Target, a bacterial T/G mismatch-specific endonuclease: MDRMTAESRSRVMARVKNKNTAPEILLRKTLYAAGVRGWRCHKRDLPGTPDIVFTRWKLAIFVDGAFWHGHPSHYRPGQSGTFWDRKIEKNRRRDDEVNRLLSRLGYTVIRVWDFEIEKDPAAVARRISERLRELKGTVSE

Starting binder: MTLEELAKKYVKKEDKVFEFMSEVYDYAENIIKKKKGLSNEEAEKIRAAAMKLAMKLYEKYLKEKKQ

The binder's second and third helices face a target site that includes the aromatics F67, W68, H74, F83 and W84, the backbone around G81 and T82, and the charged K87 and E118. All structures and binding effects here are computational estimates, untested by experiment. Mutations are always in the binder, and each variant is compared with the template, the best design so far.

## Variant 1

Problem: Is the V17F, F18Y, E59R, L62M variant predicted to bind more strongly than the template?

Solution: No, more weakly. In the template, V17 and F18 pack against target W68, L62 touches target F83, and E59 hydrogen-bonds to target T82 and F83. Bulkier replacements may crowd these contacts, but the variant has no reliable pose to confirm it.

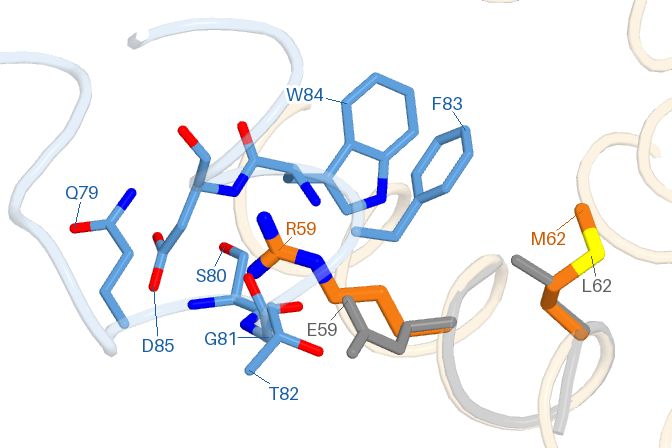
E59R and L62M overlaid on the template pose near target T82 and F83, with old side chains gray, new ones orange and target residues blue. The close-ups each come from a single predicted structure, whose polar contacts are dashed; some don't hold up in repeat predictions, and the text doesn't count them.

## Variant 2

Problem: Is the modeled effect of F18Y, E19L, S22L and R47E enhancing, neutral or detrimental?

Solution: Detrimental. Binder F18 and E19 rest on target V16, which S22 grazes. R47E puts an acid near target E118, possibly causing repulsion, though the new placement is uncertain.

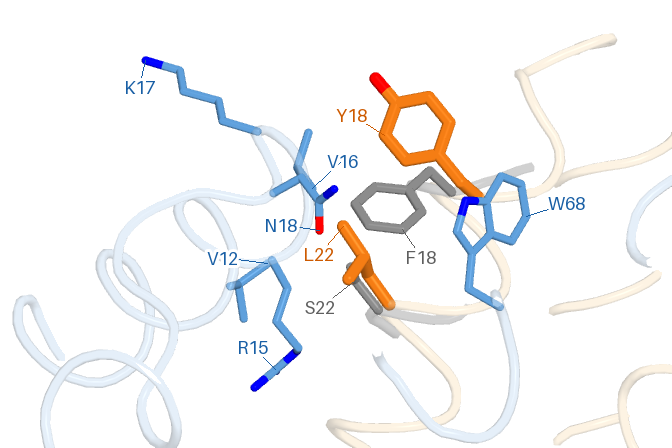
F18Y and S22L overlaid on the template pose near target V16 and W68.

## Variant 3

Problem: Are M21F, D26S, M55R and K56E expected to let the binder engage more strongly?

Solution: No, less strongly. Binder M21 lies against target F67 and W68, and M55 against target F67, Y75, S80 and W84. Charged arginine probably suits that aromatic patch poorly. No dependable pose emerges.

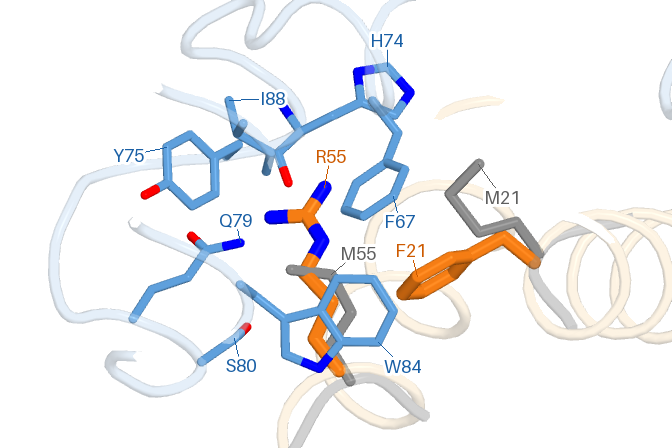
M55R and M21F overlaid on the template pose near target F67 and W84.

## Variant 4

Problem: Would V17S and E59Q tighten or loosen the predicted grip?

Solution: Loosen it. Serine gives up the hydrophobic bulk that V17 sets against target W68, F83 and W84, while glutamine can still hydrogen-bond. Lost packing is plausible, but the pose is unresolved.

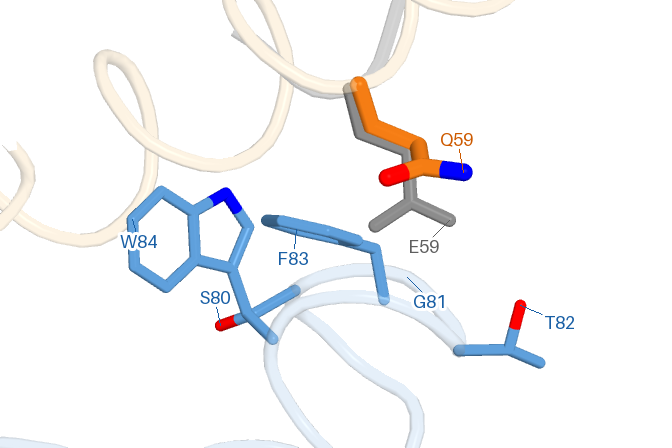
E59Q beside target T82 and F83.

## Variant 5

Problem: Good or bad for predicted binding: E19D, Y25F, D26H and N30Q?

Solution: Bad. In helix 2, E19 packs on target V16 and Y25 on target R15, while the other two contribute little contact. These modest contacts do not explain why the variant lacks a clear pose.

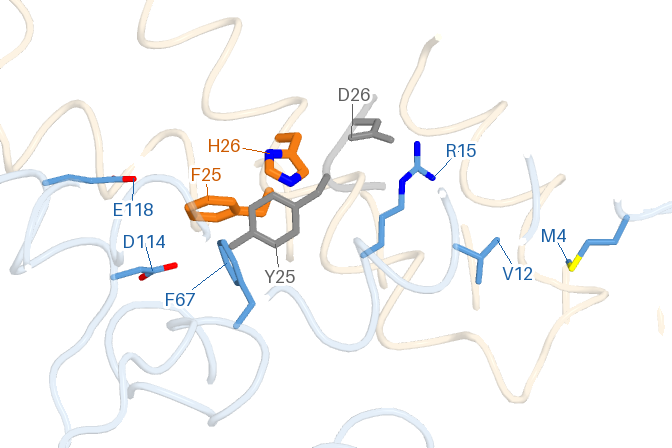
Y25F and D26H near target R15 and F67.

## Variant 6

Problem: Is M55V with Y58L a predicted upgrade?

Solution: No, a downgrade. Both original residues pack on target W84 from helix 3, and Y58 also meets target F83. Smaller side chains may leave gaps, although the new contacts cannot be established.

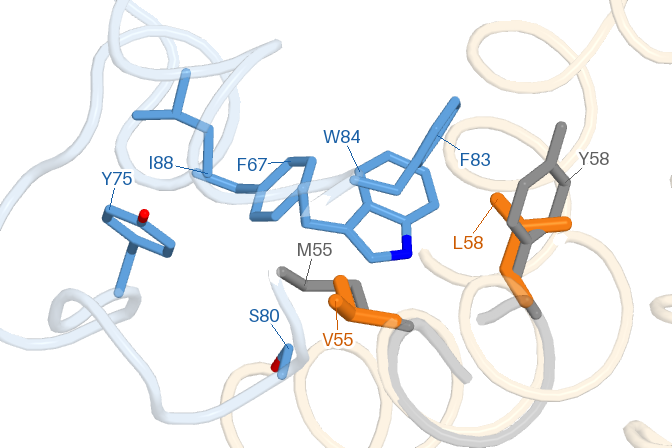
M55V and Y58L overlaid on the template pose near target F83 and W84.

## Variant 7

Problem: Is the V17R, D26T, E44L, E59I variant a stronger binder in the model?

Solution: No, weaker, with no trustworthy pose. Leucine and isoleucine side chains cannot reproduce the hydrogen bonds from E44 to target H74 or from E59 to target T82 and F83. V17R also brings charge to an aromatic surface.

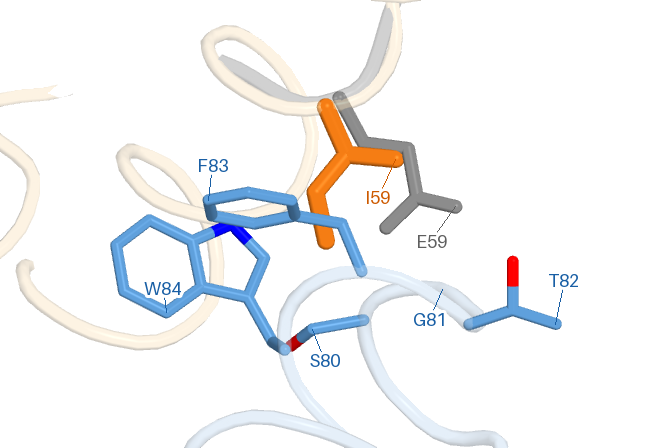
E59I overlaid on the template pose near target T82 and F83.

## Variant 8

Problem: Classify the computed effect of Y25N and M55K: enhancing, neutral or detrimental?

Solution: Detrimental. Y25N removes the ring touching target R15, and M55K puts charge beside target F67 and W84. Either could hurt, and the binder's position is left in doubt.

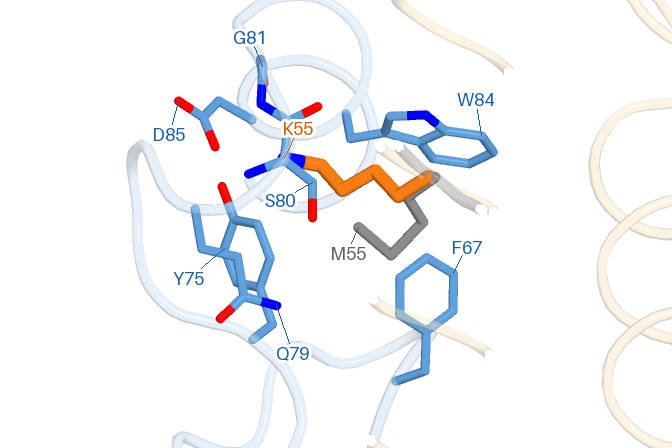
M55K overlaid on the template pose near target F67, Y75 and W84.

## Variant 9

Problem: Will F18D and Y58F strengthen the modeled engagement?

Solution: Yes, greatly. Position 18 trades packing on target V16 and W68 for a hydrogen bond to W68 and a salt bridge with target K87. F58 still packs on target F83 and W84. Elsewhere, binder E19 pairs with target R9, S22 bonds to target V12's backbone, and E44 escapes the like charge of target E118. The new polar contacts probably help, though neither mutation is tested alone. Both enter the template.

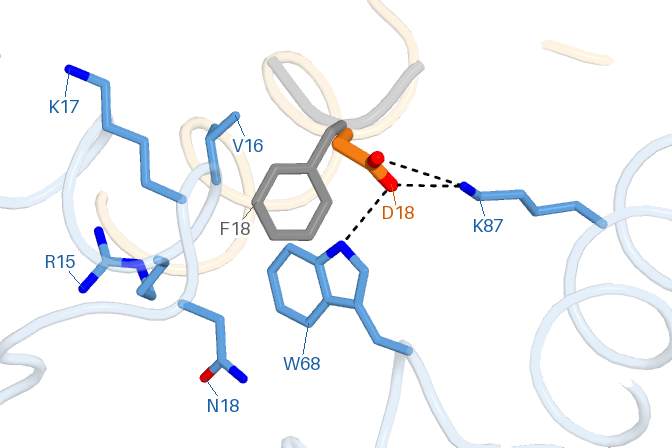
F18D near target W68 and K87.

## Variant 10

Problem: Would N40Y, M55F, K56L and E59S tighten or loosen the computed grip?

Solution: Loosen it sharply, leaving no credible pose. A rigid ring may fit worse than flexible M55 among target Y75, S80 and W84. Serine may be too short to reach the backbone of target T82 and F83 as E59 does.

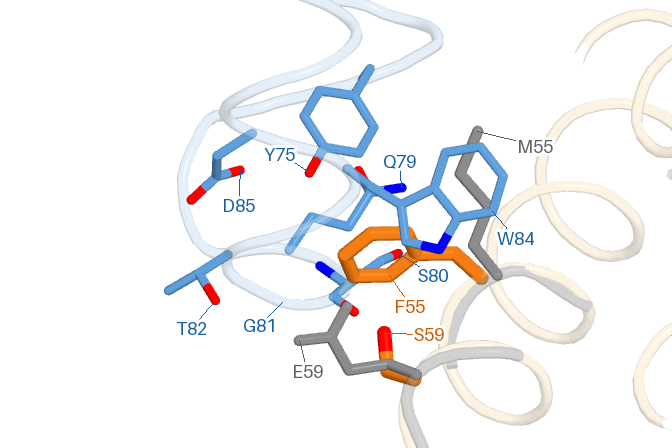
M55F and E59S overlaid on the template pose near target Y75, T82 and W84.

## Variant 11

Problem: Good or bad for modeled binding: E19D, E23L, E41G and E44K?

Solution: Very bad. The shorter D19 loses the salt bridge with target R9, L23 leaves target M4 and V12, and K44 loses target H74 and F115. Position 41 gives up only a glancing contact. Binder D18 and S22 also lose hydrogen bonds, so both helices appear to loosen.

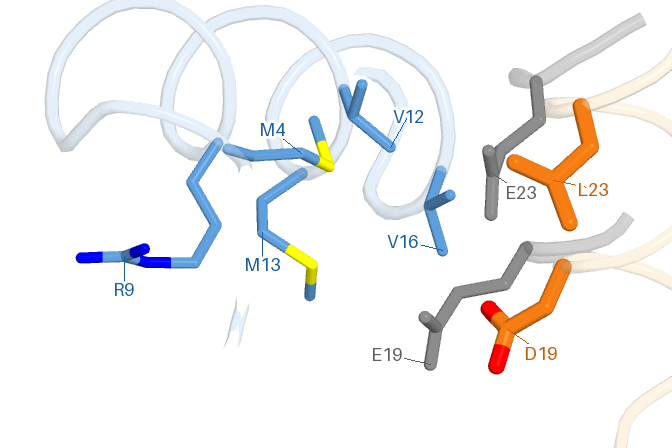
E23L and E19D near target M4, R9 and V12.

## Variant 12

Problem: Is M55L with E59Q expected to be an upgrade?

Solution: No, a steep downgrade. Branched leucine may fit target Y75, S80 and W84 less well than methionine, while glutamine could retain E59's bonds to the target backbone. Without a settled pose, this remains inference.

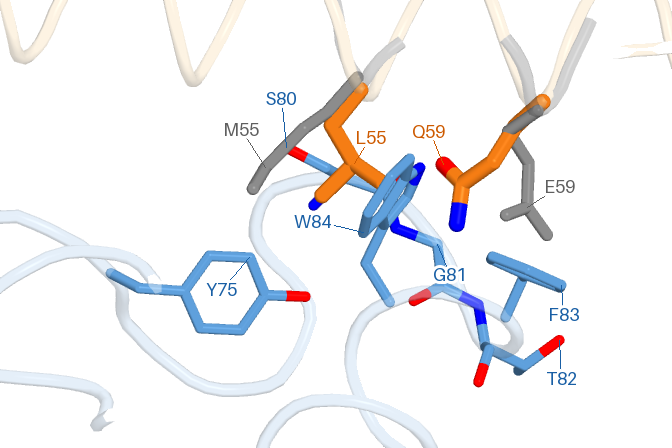
M55L and E59Q overlaid on the template pose near target T82 and W84.

## Variant 13

Problem: Is the K16L, A43R, M51S, E59Q variant a stronger predicted binder?

Solution: Yes, stronger. Position 43, previously out of contact, forms a salt bridge with target E118. S51 keeps touching target F67 and adds a hydrogen bond to target H74. Q59 preserves the bonds to the backbone of target T82 and F83, while loop position 16 stays off the interface. The gains apparently outweigh losses that include binder D18's bond to target W68. All four carry forward, and glutamine's tolerance here suggests its partner mutations hurt variants 4 and 12.

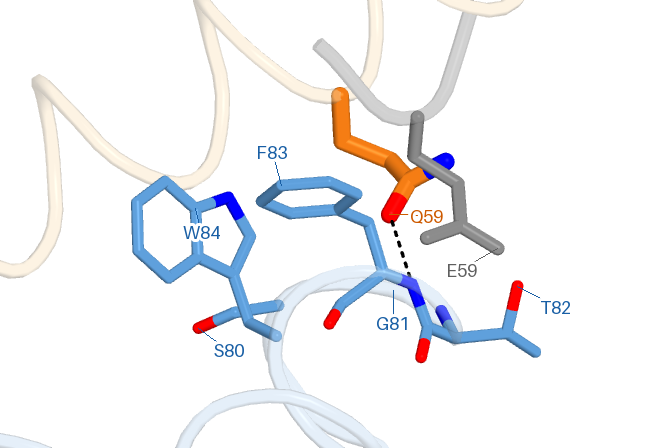
E59Q beside target S80, G81, T82 and F83.

## Variant 14

Problem: Are D18R, M21L, M55Q and L62F predicted to be enhancing, neutral or detrimental?

Solution: Strongly detrimental. D18R replaces the acid paired with target K87 with a like charge. The other mutations alter packing on target F67, W68, F83 and W84. No reliable pose separates these possible causes.

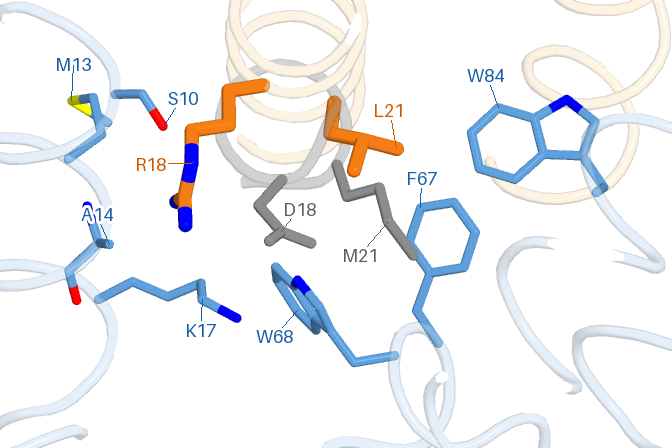
D18R and M21L overlaid on the template pose near target F67, W68 and W84.

## Variant 15

Problem: Are E14A and E19F expected to make the binder engage more strongly?

Solution: No, far less strongly. Binder loop residue E14 only brushes target F83, and E19 packs on target M13. Losing an acid near target R9 may matter, but these contacts hardly explain the loss of a defined pose.

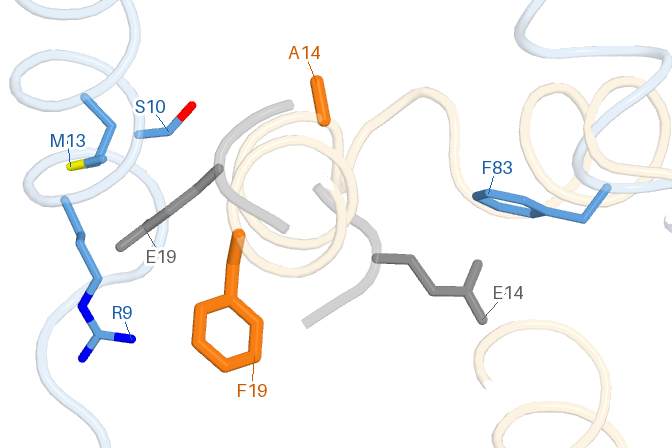
E19F and E14A overlaid on the template pose near target R9, M13 and F83.

## Variant 16

Problem: Would E19K and M55W tighten or loosen the modeled grip?

Solution: Loosen it greatly. Lysine reverses the charge near target R9, and tryptophan may overfill M55's space among target F67, Y75 and W84. The resulting arrangement is uncertain.

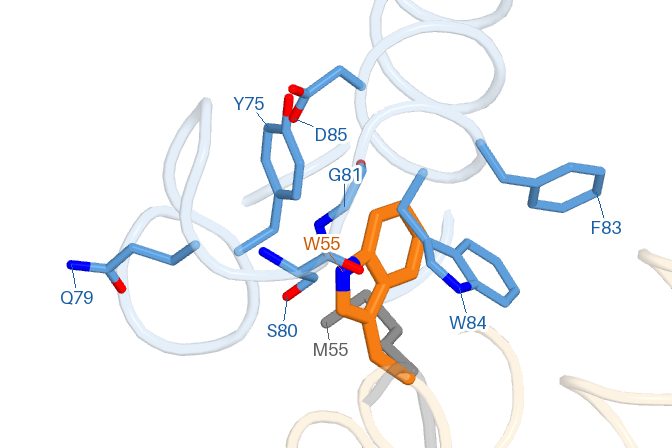
M55W overlaid on the template pose near target Y75, S80 and W84.

## Variant 17

Problem: Good or bad for computed binding: K9R, K12Q, E19I and K56E?

Solution: Very bad. Helix 1 positions 9 and 12 remain off the interface, and position 56 loses a faint contact with target Q79. Position 19 moves from target M13 to V16, the pose shifts, and binder A48 leaves target S73. Glutamate at 19 may help position the binder.

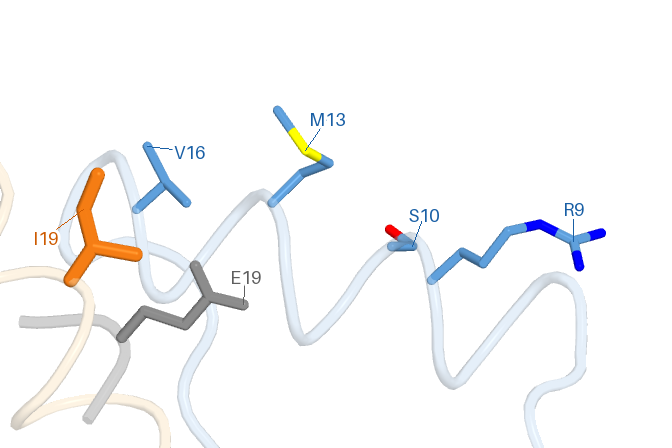
E19I near target R9, M13 and V16.

## Variant 18

Problem: Is L16F, Y25R, E44D and L62T a predicted upgrade?

Solution: No, a large downgrade, without a convincing pose. Y25R and L62T weaken the nonpolar character facing target W68 and F83, and aspartate may fall short of E44's hydrogen bond to target H74.

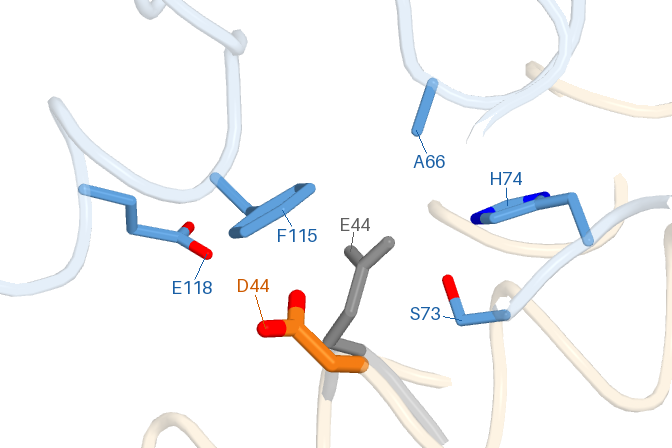
E44D overlaid on the template pose near target H74 and F115.

## What the predictions favor

Variant 13 is the best overall, predicted to bind far better than the start through a confidently modeled interface. It carries K16L, F18D, A43R, M51S, Y58F and E59Q: MTLEELAKKYVKKEDLVDEFMSEVYDYAENIIKKKKGLSNEEREKIRAAASKLAMKLFQKYLKEKKQ

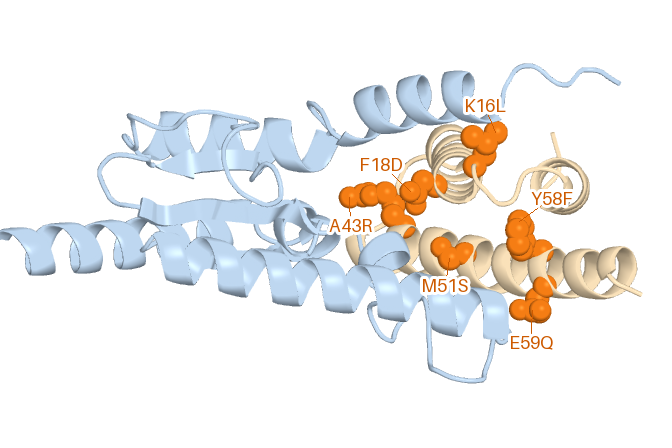
The final complex, with the target pale blue, the binder pale orange and changed side chains as orange spheres.

The predictions favor nonpolar or aromatic binder residues V17, F20, M21, Y25, M55, F58 and L62 against target F67, W68, F83 and W84. Around them, they favor an acid at 18 for target K87, arginines at 43 and 47 for target E118, and E44 and S51 for hydrogen bonds to target H74. Position 59 suits glutamate or glutamine, which reach the backbone of target T82 and F83.

They disfavor adding charge to the aromatic patch or placing like charges opposite target K87 and E118. Every variant replacing binder M55 or E19 fares worse, so both seem worth keeping, although neither is ever changed alone.